The starting design is a 91-residue minibinder that sits with the edge of its first strand against a loop of the target, a RidA family protein from Streptomyces longisporoflavus. All structures and binding outcomes here are computed predictions, and none comes from an experiment.

Target sequence: MTYLVRRVKSGGPWEEAIGYSRAVELPNGLVMVSGCTSVVDGVIDAGTPYEQAKNAFQVAFDALKKLGLGREHVVRTRMYLTHARDVEEVGRAHKELFDDVRPAASLLIVSGFIDPSLVVEVEVEAYGPRAGDRE

Starting binder sequence: RNIFVYMVRDRETRKLLVRIFVIRDGEYIERGFGDVDSGVITATFTPEDLGGDERVTVYIMPSKVVEILSVEVRHNPDGSVTVRLRVRRRQ

Here is the predicted structure of the unmutated complex.
């Protein structure tokens, strides 16, 4: 039995250091995107919690695009915040991005991320036809 | 031991900064920090910072806005390791 799994790489230092992929596509069309933070053009850009959430989701969308999917295919989001006070800003970003999509969502408070200026990390799961299954 | 390099844009000044660090026992140990416009960022890690490891690997986060001109790694006689980056903004 052979699983055909497609992987997306972004060339970040953590992918090599701890052995992970930016995204993984399963044979059934499910795509899992690894946690994304506010990185723009390969530089951490730690703006407001709202801005960080928008940038982080854009990193996830860029990864989905490489697999032929987009924001409209997102079925699950998880938002990890370092401070409960940022919930309204991050929630506003999420609503702007997904009000017409309505993925299953979680928002959790965590102790921190790799860079102390980062206050938001997001991950998404998406679902749609694989490129090899389309005509 | 993995030495990590990444770039951060300062929120207030918008300056491009470089950070050079290791993670040991869950602790973030930063020994290099500087403005890309300085042209050179240097970090020296003690043997303790490296957990006694003799080999180091430098992982650099790729960037569309900062060019790495050179990476020098020097194993010093006292057992410390110095990483020296020469950098500039991409045009």
């Amino acid at each position: 039995m052979t699983y055909l799994v497609r992987r997306v790489k972004s060339g970040g230092p953590w992918e090599e250091a701890i052995g992970y992929s930016r995204a993984v596509e399963l044979p059934n069309g499910l795509v899992m995107v690894s946690g994304c933070t506010s990185v723009v053009d390969g530089v951490i850009d730690a703006g407001t919690p709202y801005e960080q959430a928008k940038n982080a989701f854009q990193v996830a969308f860029d990864a989905l695009k490489k697999l032929g999917l987009g924001r409209e295919h997102v079925v699950r989001t998880r938002m990890y915040l370092t401070h409960a006070r940022d919930v309204e800003e991050v929630g506003r970003a999420h609503k702007e991005l997904f009000d017409d999509v309505r993925p299953a969502a979680s928002l959790l408070i965590v102790s921190g991320f790799i860079d102390p200026s980062l206050v938001v990390e997001v991950e998404v799961e998406a679902y749609g036809p694989r490129a090899g299954d389309r005509e | 031991r993995n030495i990590f390099v990444y770039m951060v844009r300062d929120r207030e000044t918008r300056k491009l900064l470089v950070r050079i660090f290791v993670i040991r026992d869950g602790e973030y140990i930063e020994r290099g920090f500087g403005d890309v416009d300085s042209g050179v960022i240097t970090a020296t890690f003690t043997p303790e910072d490296l957990g006694g490891d003799e080999r180091v690997t430098v992982y650099i986060m790729p960037s569309k806005v900062v060019e790495i001109l050179s990476v020098e790694v020097r194993h010093n006689p006292d057992g410390s390791v110095t990483v020296r980056l020469r950098v500039r903004r991409r045009q």

Binder M7 and R9 make backbone hydrogen bonds with target I44, while binder Y6, V8 and L16 add side-chain contact around target V43 and I44. On one flank, binder F4, I23 and Y59 cover the target helix bearing P13, W14, E16 and A17. The binder loop from M61 to K64 reaches target G11, P13 and the turn around D41. Binder R14 forms a salt bridge with target D45, and binder R19 with target D115, which also accepts a hydrogen bond from binder Y6.

Each round makes replacements in the binder, starting from the running best, and is compared with that design.

Round 1 makes V8M and R19H, and predicted affinity decreases. The methionine keeps valine's contact with target I44 and extends to S117. Histidine, shorter than arginine and mostly uncharged, loses the salt bridge to target D115. That loss is a plausible cause, though the two replacements cannot be separated. The starting design remains the running best.

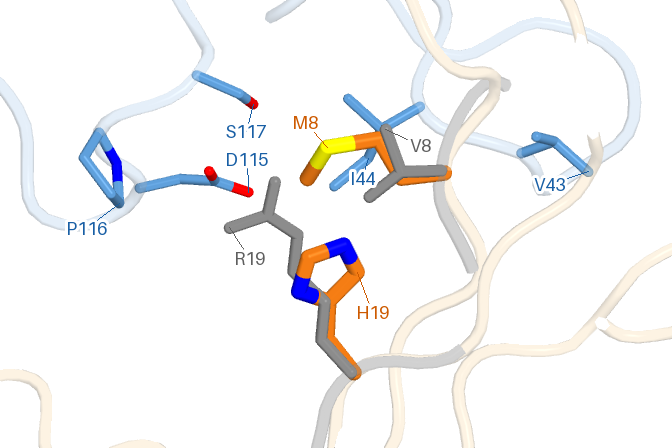
V8M and R19H near target I44, D115 and S117, with old side chains gray, new ones orange and target residues blue. The close-ups each come from a single predicted structure, whose polar contacts are dashed; the text counts only contacts that most of the models share.

Round 2 combines V8Q with L16Y, and the variant is predicted to bind more weakly. Binder position 8 still meets target I44, and position 16 still meets target V43. Since the partners are unchanged, the explanation may lie in chemistry: both replacements bring polar groups toward hydrocarbon side chains that offer no hydrogen bond. Neither is kept.

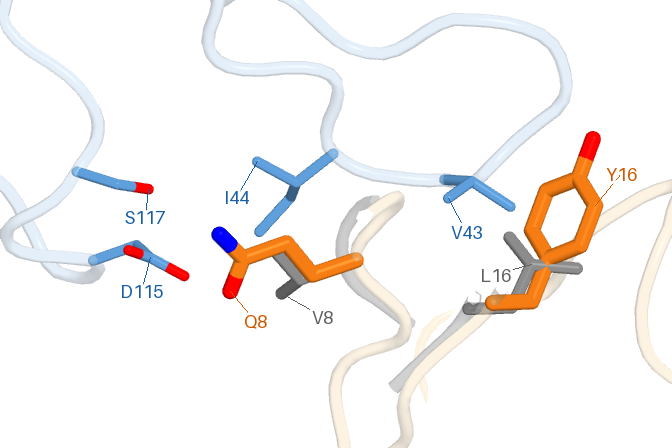
V8Q and L16Y beside target V43 and I44.

In round 3, R9T and Y59F reduce predicted binding. Threonine preserves the backbone hydrogen bond to target I44 but gives up arginine's contact with D45. Phenylalanine stays on target P13 and A17 but, without the hydroxyl, no longer reaches E16. Each replacement thus lets go of an acidic target residue, and either could matter. Both are dropped.

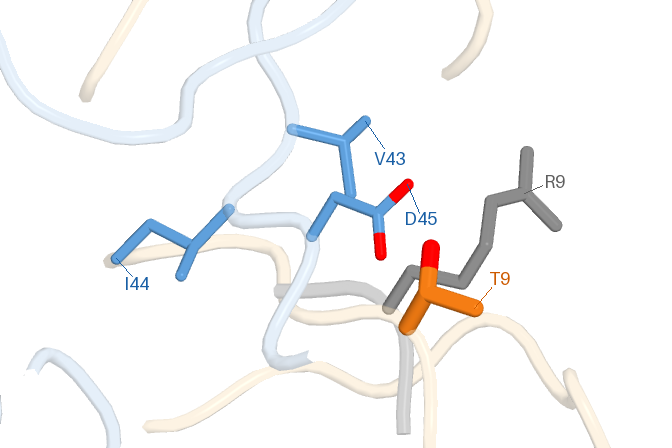
R9T alongside target V43, I44 and D45.

Round 4 pairs M7P with M61F, which is predicted to be harmful. Proline retains the contact with target V43 and a backbone hydrogen bond to I44, although its ring generally fits a strand poorly. Phenylalanine keeps target P13 and gains W14, but leaves V39 and G42. Strand strain or the shifted loop contacts could be responsible, and the pair is set aside.

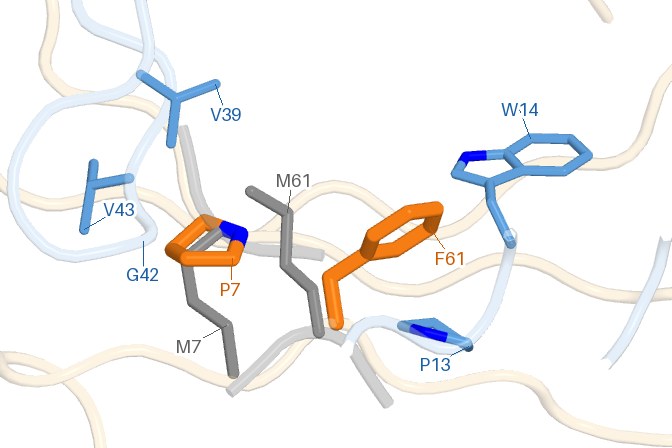
M61F and M7P with target P13, W14, V39, G42 and V43.

Round 5 brings R11E and I23V, and predicted binding is essentially unchanged. Binder position 11 shifts from target G47 to A46, while the smaller valine loses steady contact with target W14. Tolerance of both a charge reversal and a lost hydrophobic contact suggests that these positions are peripheral. The running best stays as it is.

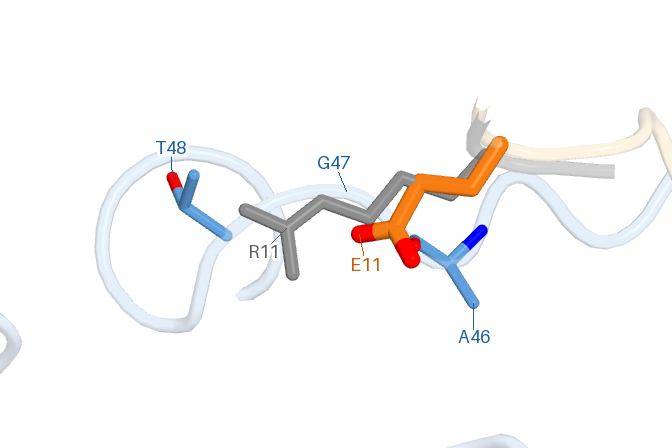
R11E next to target A46, G47 and T48.

Round 6 makes I23T alone, a replacement predicted to be harmless. Threonine only grazes target W14, and binder F21 picks up contact with target I114. As in the previous round, the full isoleucine contact appears dispensable, but with no gain the replacement is not adopted.

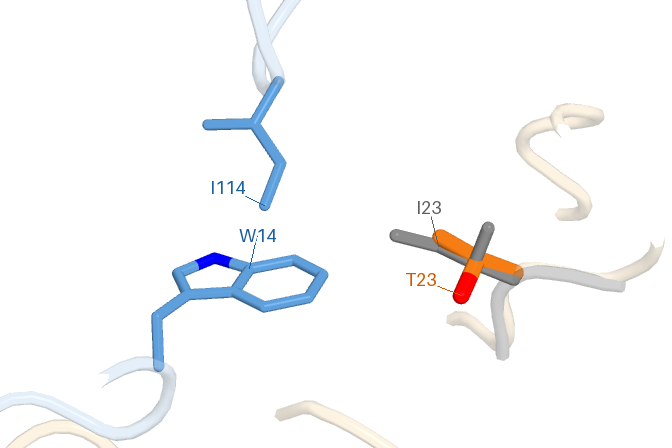
I23T near target W14 and I114.

In round 7 the replacement is M7Y, and predicted affinity increases. Tyrosine has the same partners as methionine, lying against target V43 and hydrogen bonding through its backbone to I44. The contacts therefore do not explain the gain. A broad ring may cover the valine better, and tyrosine generally favors strand conformations. This variant becomes the running best.

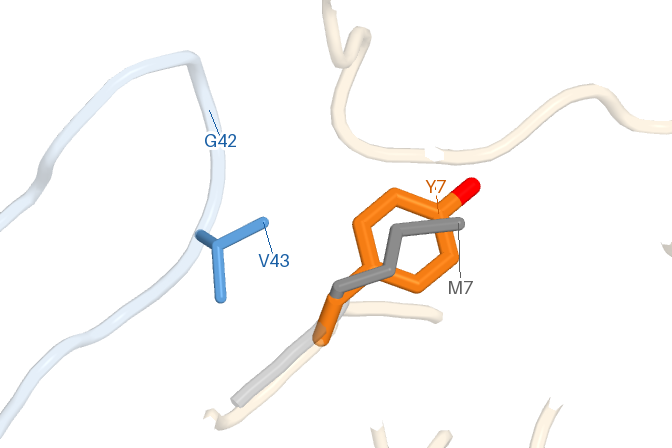
M7Y beside target G42 and V43.

Round 8 tries R14Y, with no appreciable change in predicted affinity. Tyrosine loses the salt bridge to target D45 and finds no lasting partner, but binder R11 now pairs with that aspartate. A neighboring arginine may thus be covering for the missing one. The running best keeps R14.

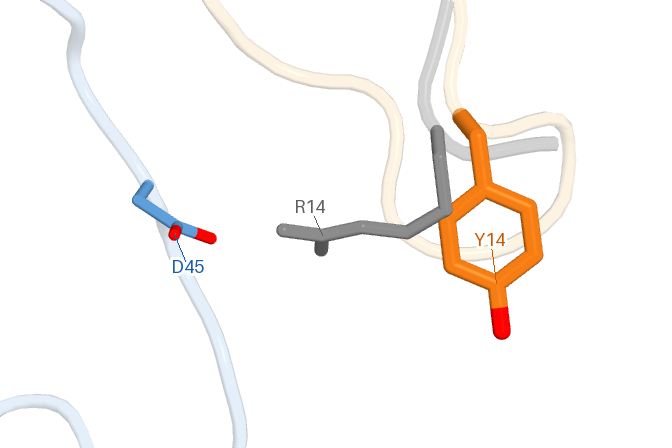
R14Y with target D45.

Round 9 introduces Y7D and M61Y, and predicted binding is sharply reduced. The complex cannot be modelled reliably, so the new contacts are unknown. Previously binder Y7 lay against target V43, and binder M61 against target P13, V39 and G42. A carboxylate would suit the valine poorly, and a rigid ring might crowd the methionine's site, but both ideas are inferences. The variant is discarded.

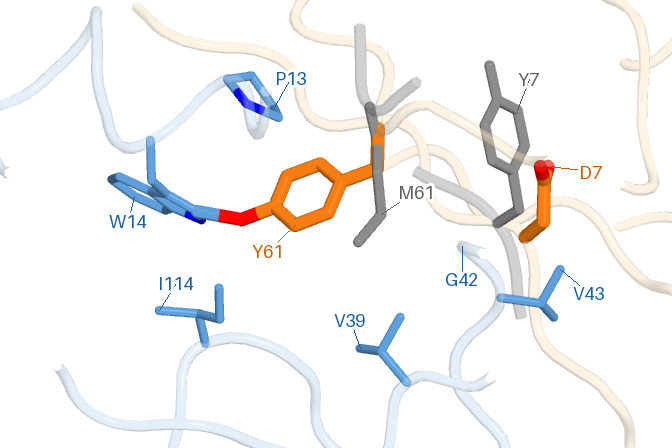
M61Y and Y7D with target P13, V39, G42 and V43.

Round 10 makes Y28F, which is predicted to be harmless. In the running best, this third-strand tyrosine rests against target P116, whereas phenylalanine rests against target I114. One nonpolar contact is traded for another, and the hydroxyl seems to contribute little. Y28 stays.

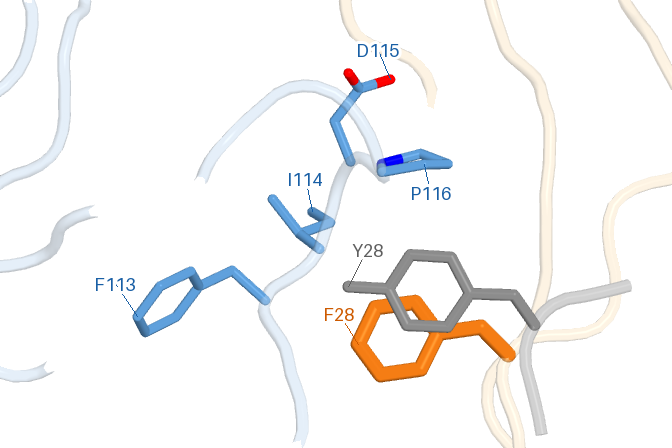
Y28F near target I114, D115 and P116.

With V8P, R14E and V65M in round 11, the binder is predicted to bind more weakly. Proline only brushes target V43, I44 and D115, where valine sat firmly on I44. Glutamate loses the salt bridge to target D45, though binder R11 again steps in. Methionine makes fuller contact with target D41 and V43. The loosened hold on I44 is a reasonable suspect, as is placing an acid near D45. None of the three is kept.

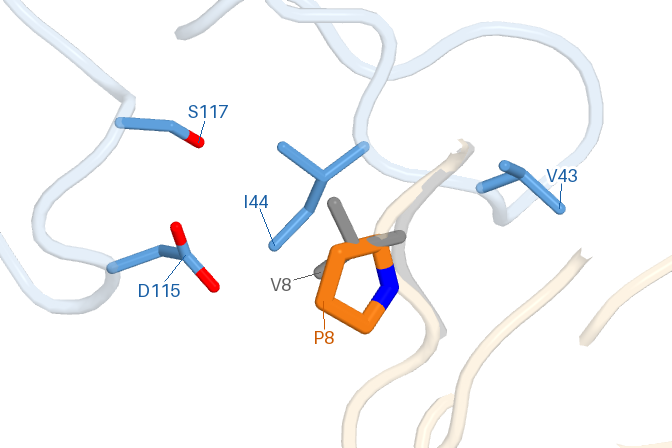
V8P beside target V43, I44 and D115.

Round 12 makes R11K and leaves predicted binding unchanged. Lysine retains the positive charge but has only glancing contact with target G47, while binder F21 gains contact with target W14. Position 11 again looks permissive, and the running best is retained.

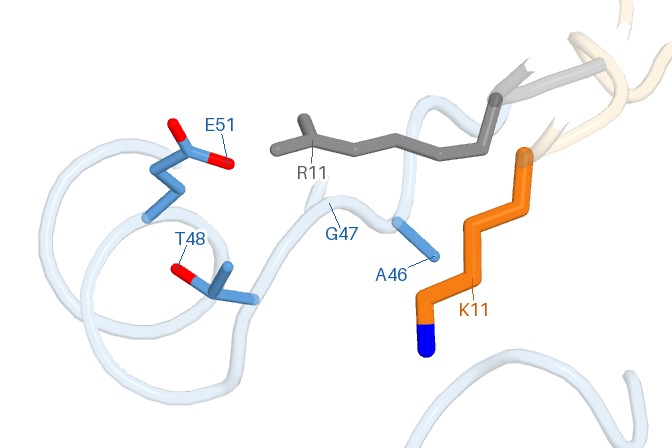
R11K near target A46, G47, T48 and E51.

Round 13 combines Y28R with M61Q, and predicted binding is improved. Arginine exchanges the contact with target P116 for a salt bridge to D115 and a hydrogen bond to the backbone of I114. Glutamine, flexible and close to methionine in size, keeps target P13 and G42 while releasing V39. Binder F21 also meets target I114. The new polar bonds offer an appealing explanation, but the credit belongs to the pair, and both replacements enter the running best.

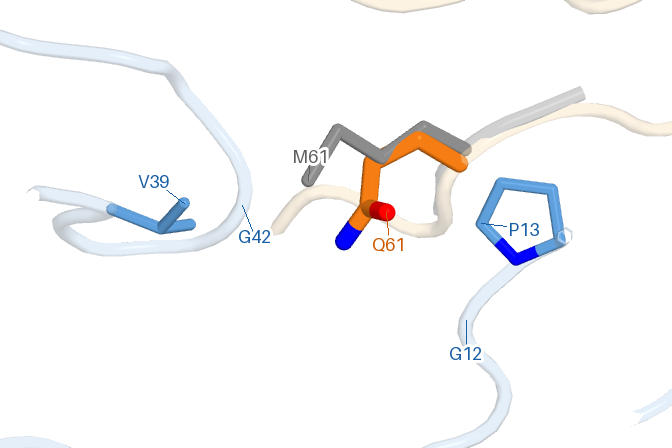
M61Q with target G12, P13, V39 and G42.

Round 14 makes Y6V, T46S and Y59R, a set predicted to be helpful. Valine keeps target I44 but gives up tyrosine's hydrogen bond to D115, an aspartate that binder R28 now serves. Arginine at position 59 releases target A17 while staying on P13 and E16, where its positive charge may complement the glutamate. Position 46 has no persistent target contact before or after, and binder R11 loses a salt bridge with target E51. The individual contributions are unresolved, and all three replacements are carried forward.

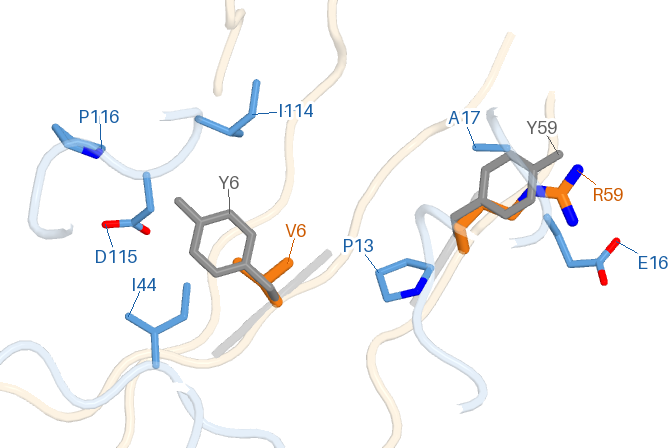
Y59R and Y6V with target P13, E16, A17, I44 and D115.

In round 15, K15A, G51A and E54P leave predicted affinity about where it was. None of these binder positions engages the target consistently with either side chain, which fits the neutral result. They are not adopted.

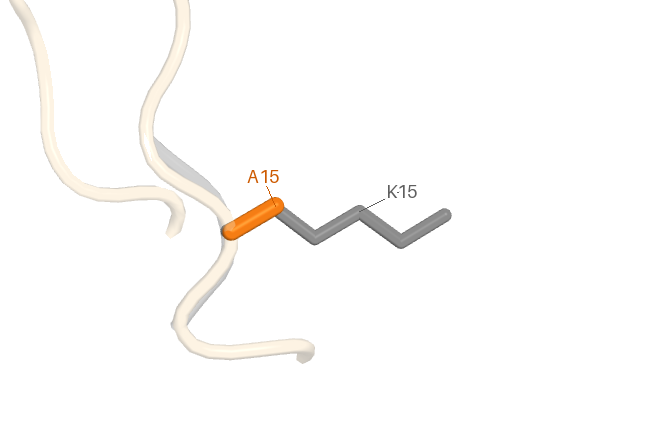
K15A, with no target residue close enough to be drawn.

Round 16 makes R9M, R19E and P62V, and predicted affinity decreases steeply. No dependable arrangement of the complex emerges, leaving only the old contacts to reason from. Binder R9 lay along target D45, binder R19 lightly touched target D115, and binder P62 sat against target G11. Removing two positive charges and adding a negative one may be costly opposite these aspartates, and losing proline may loosen the loop. The running best stands.

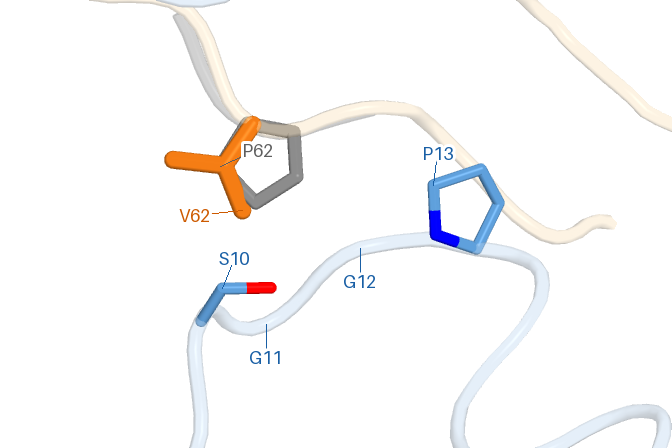
P62V near target S10, G11, G12 and P13, with the variant laid onto the earlier design's pose.

Round 17 brings F4L, Y7K and S63G, and the variant is predicted to bind far more weakly. Its placement on the target is too uncertain to read. In the running best, binder F4 covers target P13, W14 and A17, binder Y7 covers target V43, and binder S63 hydrogen bonds to the backbone of target D41. The replacements remove two aromatic rings and the serine hydroxyl, so several parts of the interface may suffer together. None is retained.

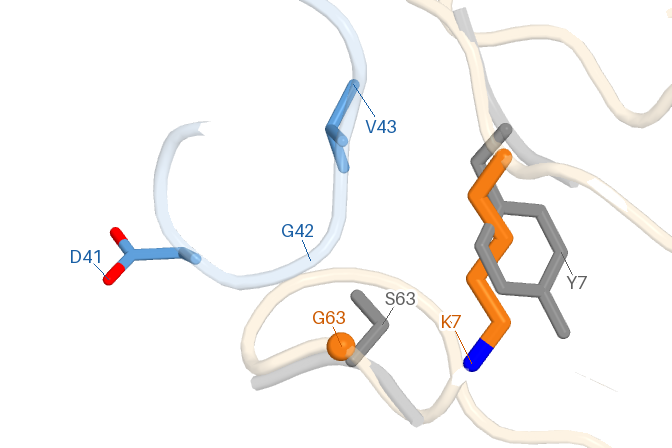
Y7K and S63G near target D41, G42 and V43, with the variant laid onto the earlier design's pose.

Round 18 pairs S38A with P77D, and predicted binding is unchanged. Both lie in binder loops with no regular target contact. The hydrogen bond from binder R28 to the backbone of target I114 disappears without evident cost, so that bond may be dispensable. The running best stays.

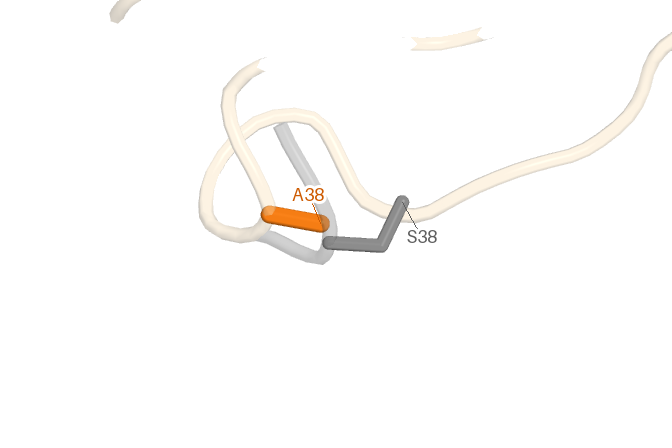
S38A, which has no target residue near enough to show.

The best design overall is the one from round 14, carrying Y6V, M7Y, Y28R, T46S, Y59R and M61Q. Its interface is modelled with confidence, and it is predicted to bind much more tightly than the starting design.

Final binder sequence: RNIFVVYVRDRETRKLLVRIFVIRDGERIERGFGDVDSGVITATFSPEDLGGDERVTVRIQPSKVVEILSVEVRHNPDGSVTVRLRVRRRQ

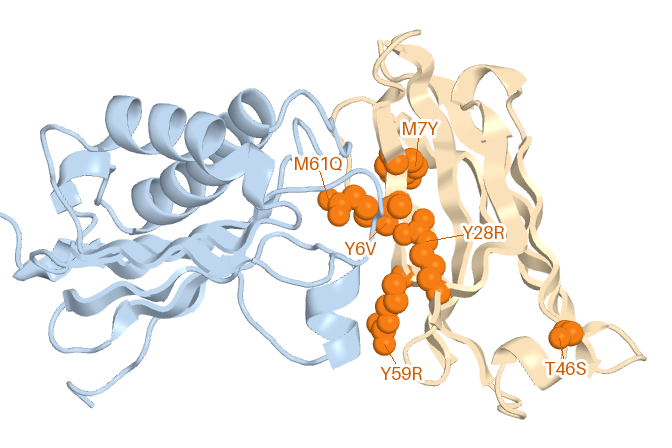
The whole final complex, with the target pale blue, the binder pale orange and the side chains that differ from the start as orange spheres.

For this target, the predictions favor a binder strand that hydrogen bonds to the backbone of target I44 through positions 7 and 9, with nonpolar side chains around it. That means valines at binder positions 6 and 8 against target I44, and tyrosine at 7 and leucine at 16 against target V43. The tyrosine is the only gain traced to a single replacement. Binder F4, supported by F21, provides aromatic cover for the target helix around W14, and the binder loop from 61 to 64 follows target G11, P13, D41 and G42, with a flexible glutamine at 61.

Around this core, the predictions favor positive charge facing the target's acids: binder R9 and R14 at target D45, binder R28 at target D115, and binder R59 at target E16. Binder positions 11 and 23 tolerate variation. They disfavor proline in the pairing strand, charge at binder position 7, replacement of V8, aromatic rings at 61, and loss of the arginines at 9 and 19, although each of these warnings comes from replacements made in combination.